Designing a minibinder against Integron from Rhodobacterales

Target, Integron: MKNLLISATVATLCCSALAAQTSVEQSKSIPIMLLPDTDHGTCSIGLQVNQGGAELRSGPGTQFPVIAILEAGHVVSGCNEQDGWDGVIDGQDETCSIGISVATPRPYIGPCDSGWIDQNSLTSIYG
Starting design, a 63-residue minibinder: QTEEERRLEKLYIEFKKEIDYNKKTGKVSEAASEFVEKKIQKLYDSGNLKALEKFYKRYKKHQ

Here is the predicted structure of the unmutated complex.
């Protein structure tokens, strides 16, 4: 019965609270936004990764962690932009649940990888 | 074959030729060519001439 007392509970409470706060603030990500476009549908821009490749990040800036590396020549679908970064989806059309218009801006919640790439690392192939 | 079907087929062939040209000249990657070809194949198979014309215009604007 003494082995079930509470040393873990007190230590867990302190460590968990501090770790949870730190992790949440340090790991924040910015979702890709699907924007209204009745003429072309969501994420209608085609973007090719320039020579040198590109870092896919969890948010629109170098302060956000890199979540993948994309090779030169790889193509992504452009959805929105912020602070000189493109919010992109790694894929196209209904396979990624994009291409159909939305009535209001909404975060991307779909099956394909998504993230942010520096606009200087991309060249438009169609818009 | 109707007039619209003939125009769709002609546009599809023309669009594929331009994609191939841009790949061969190094303007777009092989992966980008496949990405665009997949998109035009879906439009062609759906019979949607207006959508294919609209996409071709956007593609040409950026080449």
């Amino acid at each position: 019965m003494k082995n079930l007392l509470i040393s873990a509970t007190v230590a867990t409470l302190c460590c968990s609270a501090l770790a949870a706060q730190t992790s949440v603030e340090q790991s924040k990500s910015i979702p890709i936004m699907l924007l209204p476009d009745t003429d072309h549908g969501t994420c209608s821009i085609g973007l090719q990764v320039n020579q040198g490749g590109a870092e896919l990040r969890s948010g629109p800036g170098t302060q956000f962690p890199v979540i993948a590396i994309l090779e030169a020549g790889h193509v992504v679908s452009g959805c929105n932009e912020q602070d000189g970064w493109d919010g992109v989806i790694d894929g196209q059309d209904e396979t990624c649940s994009i291409g159909i218009s939305v009535a209001t801006p909404r975060p991307y919640i779909g099956p394909c990888d998504s993230g942010w790439i520096d606009q200087n690392s991309l060249t438009s192939i169609y818009g | 074959q109707t007039e619209e079907e003939r125009r769709l087929e002609k546009l599809y062939i023309e669009f594929k030729k331009e994609i191939d040209y841009n790949k061969k000249t190094g303007k777009v990657s092989e992966a980008a060519s496949e990405f665009v070809e997949k998109k035009i194949q879906k439009l062609y198979d759906s019979g949607n001439l207006k959508a294919l014309e609209k996409f071709y215009k956007r593609y040409k604007k950026h080449q």

The structures and the outcomes below were all computed by models, and no experiment has tested any of them.

Candidate 1. Three substitutions were made in the binder: K to D at position 39, K to E at position 54 and R to F at position 58. K39, on helix 2, had formed a salt bridge with the target's D93 and packed against its Y126. K54, on helix 3, only grazed the target's D39 and H40. R58, also on helix 3, had packed on H40 and G127 and hydrogen-bonded to the backbone of S44 and G127. For the triple variant, the strength of binding was predicted to shrink, and the starting design remained the working design. The model could not place any of the three new side chains reliably. Two positive charges had become negative and a third had been lost, which probably cost the contacts with D93 and the S44 and G127 backbone, but the three effects cannot be separated.

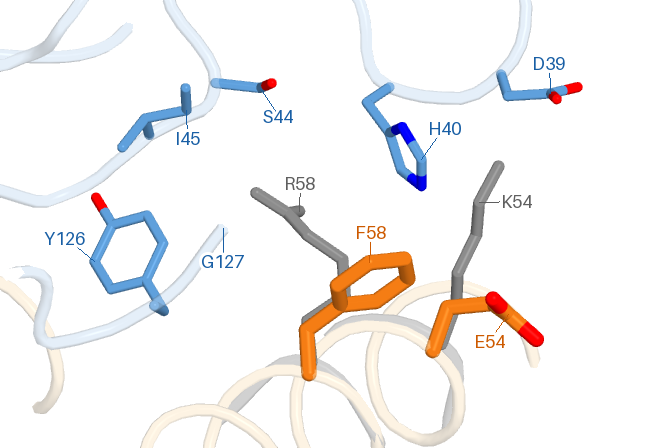
R to F at position 58 and K to E at position 54, with target residues including H40, S44 and G127; the old side chains are gray, the new ones orange and the target's residues blue. Each close-up shows one of several predicted models, with close polar atoms joined by dashes; the text follows the consensus of the predictions, so the two can differ.

Candidate 2. The single substitution was R to E at position 58. As before, R58 packed on the target's H40 and G127 and hydrogen-bonded to the backbone of S44 and G127. As long as E58 was included, the binder was expected to underperform the working design, which therefore stayed unchanged. E58 had no dependable modelled position, so no new contacts can be described. The likely reason is that a shorter side chain of opposite charge could not replace arginine's hydrogen bonds.

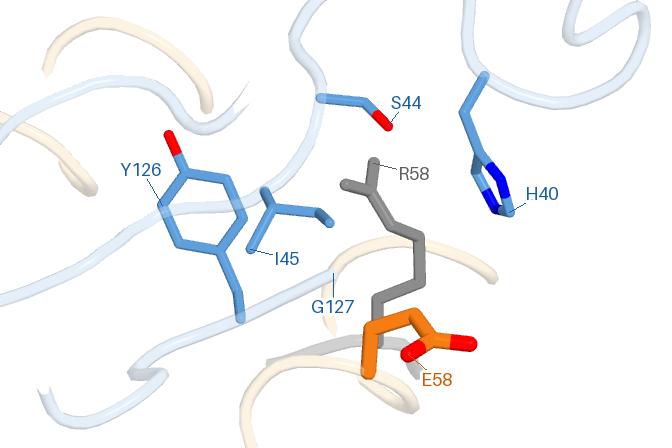
R to E at position 58, with the target's H40, S44, I45, Y126 and G127.

Candidate 3. The substitution was F to W at position 35, on helix 2. F35 had packed against the target's V75, G91, Q92 and Y126, while its backbone hydrogen-bonded to Q92. Probably, by the model's ranking, W35 left the binder binding the target more tightly, and it was carried into the working design. W35 kept all of those contacts, added V76 and S77, and gained a hydrogen bond to Y126. The larger aromatic side chain likely helped by covering more of this largely nonpolar patch.

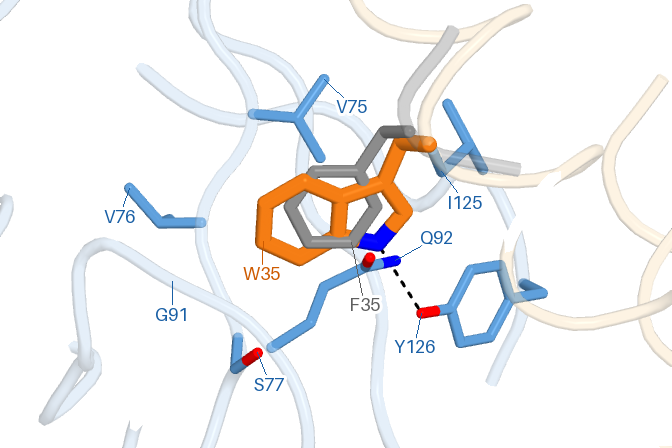
F to W at position 35, with target residues including V75, V76, Q92 and Y126.

Candidate 4. Three substitutions came together: V to T at position 28, S to T at position 29 and W to F at position 35. V28, in a loop, lightly touched the target's Q48 and I125. S29, its neighbor, hydrogen-bonded to Q48 through both backbone and side chain, hydrogen-bonded to the backbone of G73, and packed on G73. W35 had the contacts just described. With this variant on the binder, computed affinity decreased relative to the working design, which was kept. T28 had no steady contact with the target, and T29 retained only a hydrogen bond to Q48. F35 still packed on V75, V76, Q92 and Y126, and now on I125, but lost the hydrogen bond to Y126. Elsewhere, K42 exchanged its salt bridge with D93 for simple packing, while K54 gained one with the target's D39. The thinner set of polar contacts around S29 may have contributed, though no single substitution can be blamed.

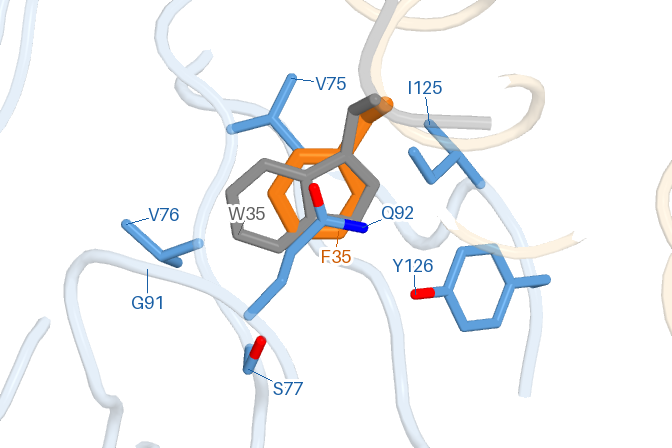
W to F at position 35, with target residues including V75, V76, Q92 and Y126.

Candidate 5. The substitution was K to T at position 39, where K39 formed a salt bridge with the target's D93 and packed on Y126. Scored against the target, the T39 variant showed a large predicted loss in affinity, and the working design did not change. The model offered no trustworthy placement for T39. Threonine is uncharged and shorter than lysine, so it could not have preserved the salt bridge, which is the likeliest explanation.

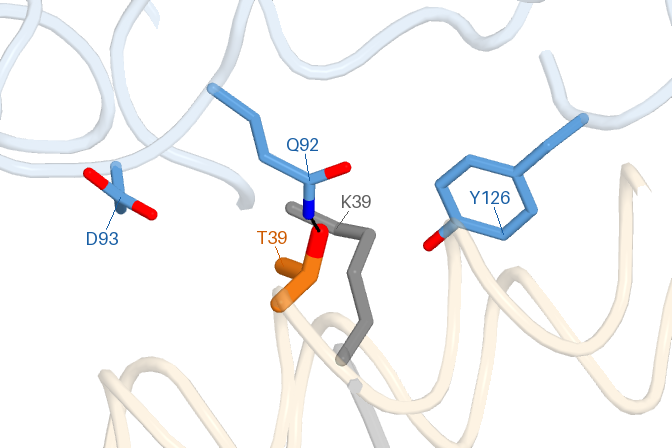
K to T at position 39, with the target's Q92, D93 and Y126.

Candidate 6. The substitution was A to K at position 51, on helix 3, where A51 had no steady contact with the target. For the K51 variant, the strength of binding was predicted to grow, and K51 joined the working design. The new lysine made no steady contact either, so the modelled interface does not explain the gain.

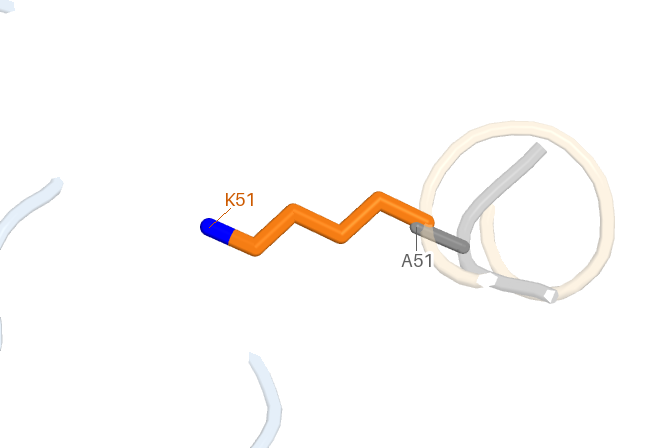
A to K at position 51, where no target residue is close enough to be drawn.

Candidate 7. Three substitutions on helix 3 were combined: F to M at position 55, K to E at position 57 and H to A at position 62. F55 had packed on the target's Y126. K57 had touched nothing steadily. H62 had packed on S124, I125, Y126 and G127 and hydrogen-bonded to the backbone of G127. As long as all three were included, the binder was expected to underperform the working design by a wide margin, so none was adopted. None of the new side chains could be placed with confidence. The set removed an aromatic ring from Y126 and a polar side chain from G127, but the result does not show which change mattered.

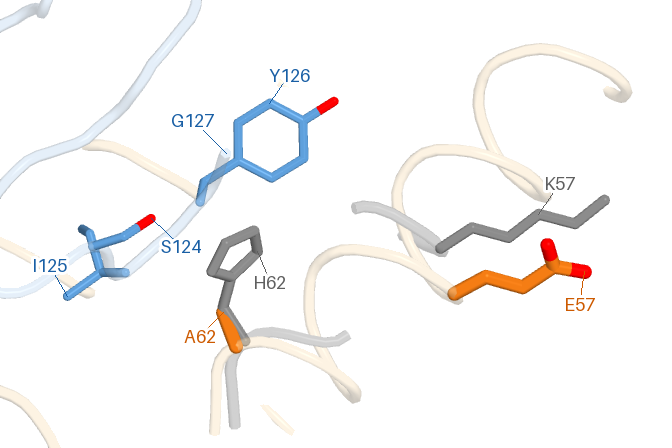
H to A at position 62 and K to E at position 57, with the target's S124, I125, Y126 and G127.

Candidate 8. The substitution was Y to F at position 59, on helix 3, where Y59 lightly touched the target's I125 and Y126. Probably, according to the model, F59 left the binder binding the target less tightly, and the working design stood. F59 touched the same two residues just as lightly. The larger differences were elsewhere: W35 lost its packing on V76 and G91 and its hydrogen bond to Y126, gaining packing on S44 and I45, while A32 picked up I125. The weakened contacts of W35 may account for the loss, but why removing one hydroxyl should disturb them is unclear.

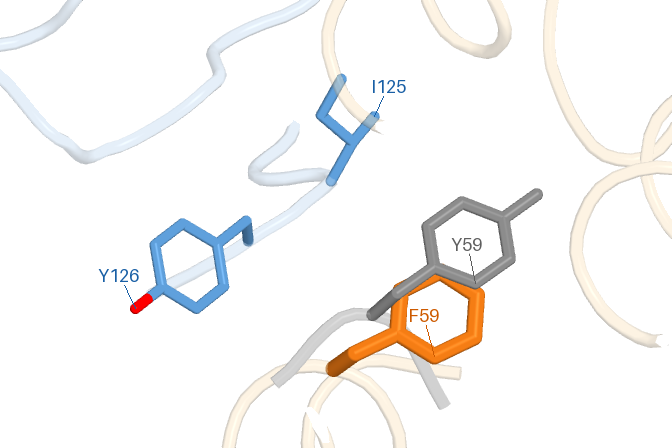
Y to F at position 59, with the target's I125 and Y126.

Candidate 9. The substitution was V to F at position 36, on helix 2, where V36 packed on the target's Y126. With F36 on the binder, computed affinity decreased greatly relative to the working design, and V36 was retained. F36 packed on both I125 and Y126. W35 also gained G46, K38 gained Q92, and K54 formed a salt bridge with the target's D39. Against this, S29 lost its backbone hydrogen bond to Q48 and both its hydrogen bond to, and packing on, G73. The bulkier ring was perhaps accommodated only at the expense of those loop contacts.

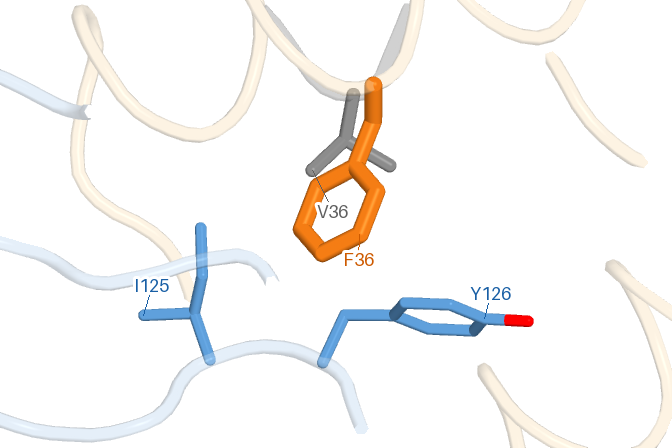
V to F at position 36, with the target's I125 and Y126.

Candidate 10. The substitution was A to K at position 31, near the start of helix 2, where A31 just reached the target's G73 and V75. Scored against the target, the K31 variant showed a predicted gain in affinity, and K31 entered the working design. It touched G73, V75 and also H74, all lightly. So small a change in contact does not account for the improvement.

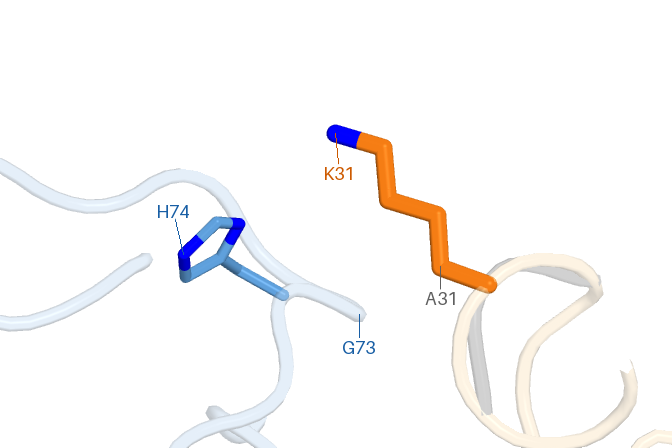
A to K at position 31, with the target's G73 and H74.

Candidate 11. The substitution was F to I at position 55, where F55 packed on the target's Y126. For the I55 variant, the strength of binding was predicted to shrink sharply, and F55 stayed in the working design. The model gave no reliable position for I55. Isoleucine is hydrophobic but not aromatic, so the loss probably reflects the missing ring-to-ring contact with Y126.

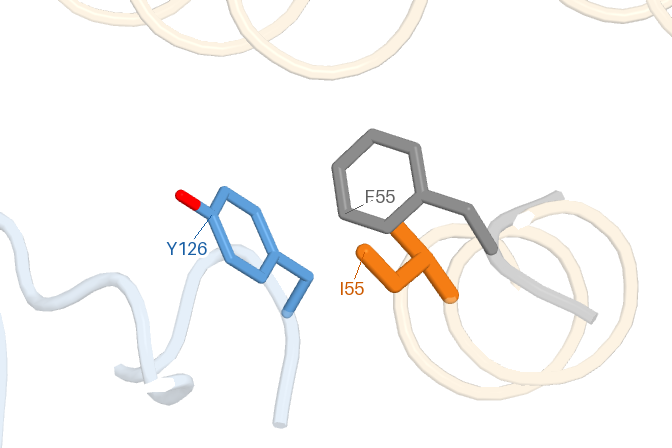
F to I at position 55, with the target's Y126.

Candidate 12. The substitution was V to L at position 28, in the loop before helix 2, where V28 made slight contact with the target's Q48. As long as L28 was included, the binder was expected to outbind the working design, so L28 was carried forward. L28 packed on I125. Nearby, the backbone of K27 gained a hydrogen bond to Q48, and A32 packed on Q48. Leucine's larger nonpolar side chain probably suited the hydrophobic I125 better.

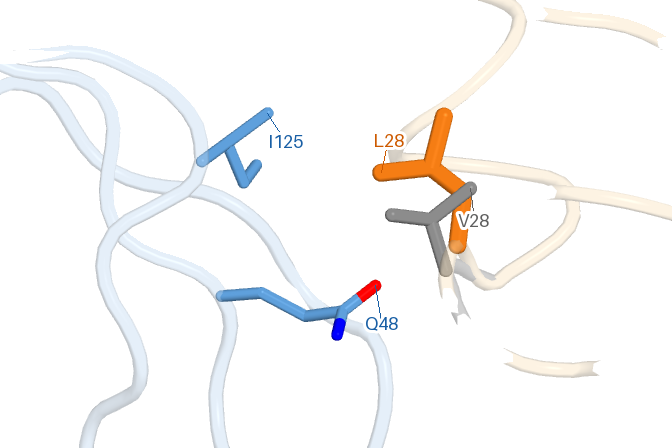
V to L at position 28, with the target's Q48 and I125.

Candidate 13. Three substitutions were made: W to V at position 35, Y to F at position 59 and H to A at position 62. W35 had packed on the target's V75, V76, G91, Q92 and Y126, with a backbone hydrogen bond to Q92 and another hydrogen bond to Y126. Y59 had packed on I125. H62 had packed on S124, I125, Y126 and G127 and hydrogen-bonded to the backbone of G127. Probably, in the model's estimate, the trio left the binder binding the target more tightly, and all three entered the working design. V35 packed on V75, Q92 and Y126, F59 lightly touched I125 and Y126, and A62 packed on S124, I125 and Y126. K31 gained packing on V75, A32 on I125, and R58 a backbone-to-backbone hydrogen bond with G127. K42 lost its salt bridge with D93, and R58 its packing on Y126. With contacts both gained and lost, the interface does not clearly explain the result, and the gain belongs to the combination.

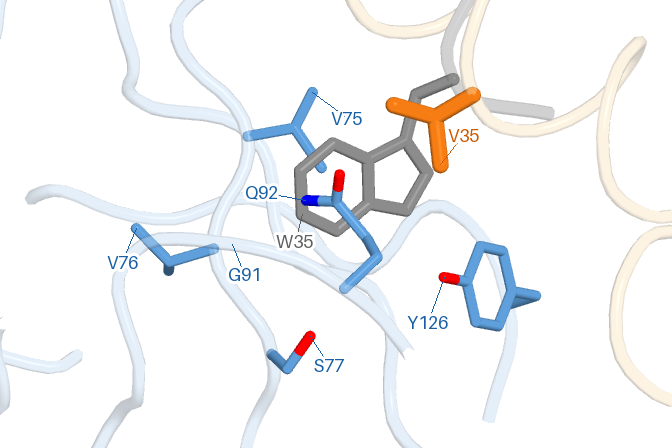
W to V at position 35, with target residues including V75, V76, Q92 and Y126.

Candidate 14. The substitution was A to M at position 32, on helix 2, where A32 packed on the target's Q48 and I125. With M32 on the binder, computed affinity decreased relative to the working design, and A32 was kept. M32 packed on G46, L47, Q48, V75 and I125, and F59 packed on I125, but R58 lost its backbone-to-backbone hydrogen bond with G127. More packing did not bring a better prediction; the longer side chain may have disturbed the fit elsewhere.

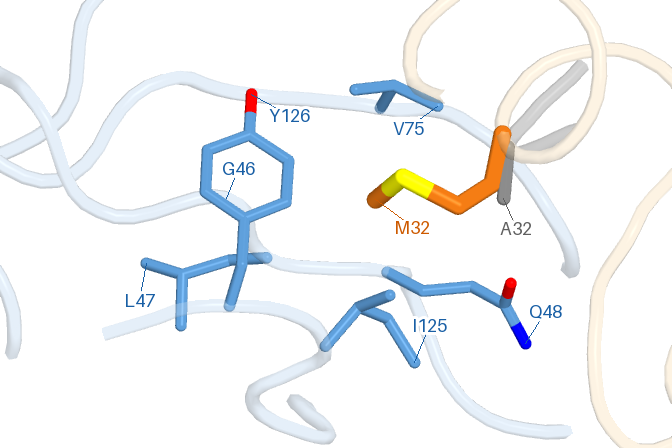
A to M at position 32, with target residues including G46, L47, Q48 and I125.

Candidate 15. The substitution was E to Q at position 14, on helix 1, where E14 had no steady contact with the target. Scored against the target, the Q14 variant showed essentially no predicted change in affinity, and E14 remained in the working design. Q14 made no steady contact either, which is consistent with a position away from the interface.

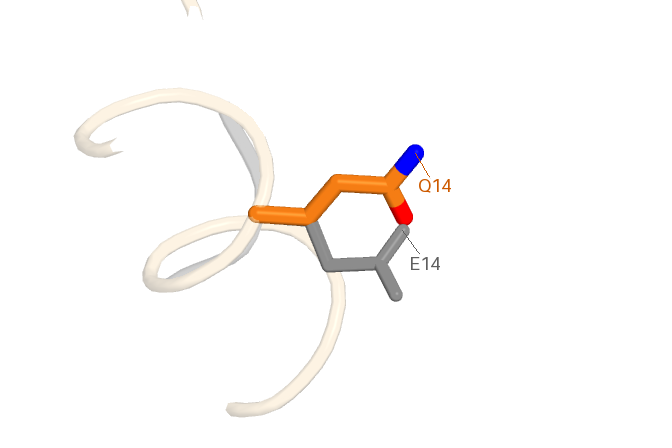
E to Q at position 14, where no target residue is close enough to be drawn.

Candidate 16. The substitution was T to I at position 25, near the end of helix 1, where T25 made no steady contact with the target. For the I25 variant, the strength of binding was predicted to persist at about the same level, and the working design kept T25. I25 touched nothing steadily. A32 lost its packing on Q48, and R58 its backbone-to-backbone hydrogen bond with G127, yet the prediction hardly moved.

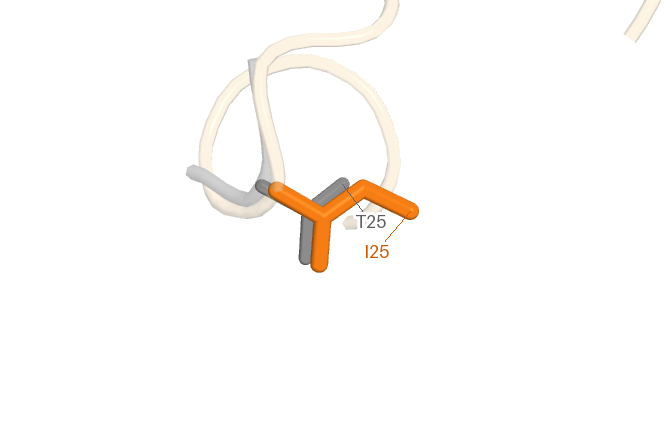
T to I at position 25, where no target residue is close enough to be drawn.

The best design overall was the one reached with candidate 13, predicted to bind far better than the starting design. It carried L28, K31, V35, K51, F59 and A62.

Final design: QTEEERRLEKLYIEFKKEIDYNKKTGKLSEKASEVVEKKIQKLYDSGNLKKLEKFYKRFKKAQ

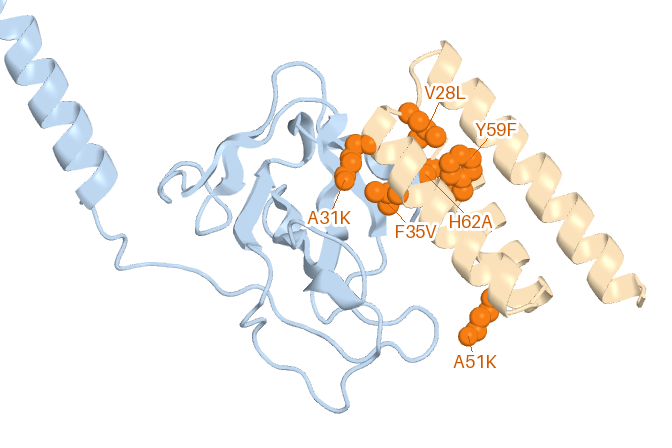
The whole final complex, with the target pale blue, the binder pale orange and the side chains that differ from the start shown as orange spheres.

What this target wants from a binder

The predictions favored a binder that set an aromatic side chain against the target's Y126 and positive charges near its acidic residues. At position 55, phenylalanine was the choice to keep: isoleucine alone was predicted to be far worse, and methionine appeared only in a losing combination. At position 39, lysine suited D93; threonine alone cost a great deal, and aspartate fared poorly in company. K42 faced D93 and E94 but was never varied. At position 58, arginine was favored for its hydrogen bonds to the backbone of S44 and G127, and glutamate there was a predicted loss.

Side-chain size needed care along the loop and helix 2. Leucine at position 28 was favored over valine beside I125. Valine at position 36 and alanine at position 32 were better left alone, since larger replacements reached more of the target but lowered the prediction. At position 35 a hydrophobic side chain was consistently present. Tryptophan beat phenylalanine when tested alone, while valine succeeded only as part of a trio, so the best size remains open. S29 was worth keeping for its hydrogen bonds to Q48 and G73, although threonine was tried only alongside other changes.

Some lessons stay uncertain. Phenylalanine at position 59 lost alone but was part of a winning set, and alanine at position 62 appeared in both a losing and a winning set, so each seemed to depend on its surroundings. Lysine at positions 31 and 51 was favored without a clear contact to explain it. Positions 14 and 25, away from the target, tolerated the changes tried. Above all, the predictions advised against removing the positive charge at positions 39 and 58, replacing the aromatic ring at position 55, or adding bulk at positions 32 and 36.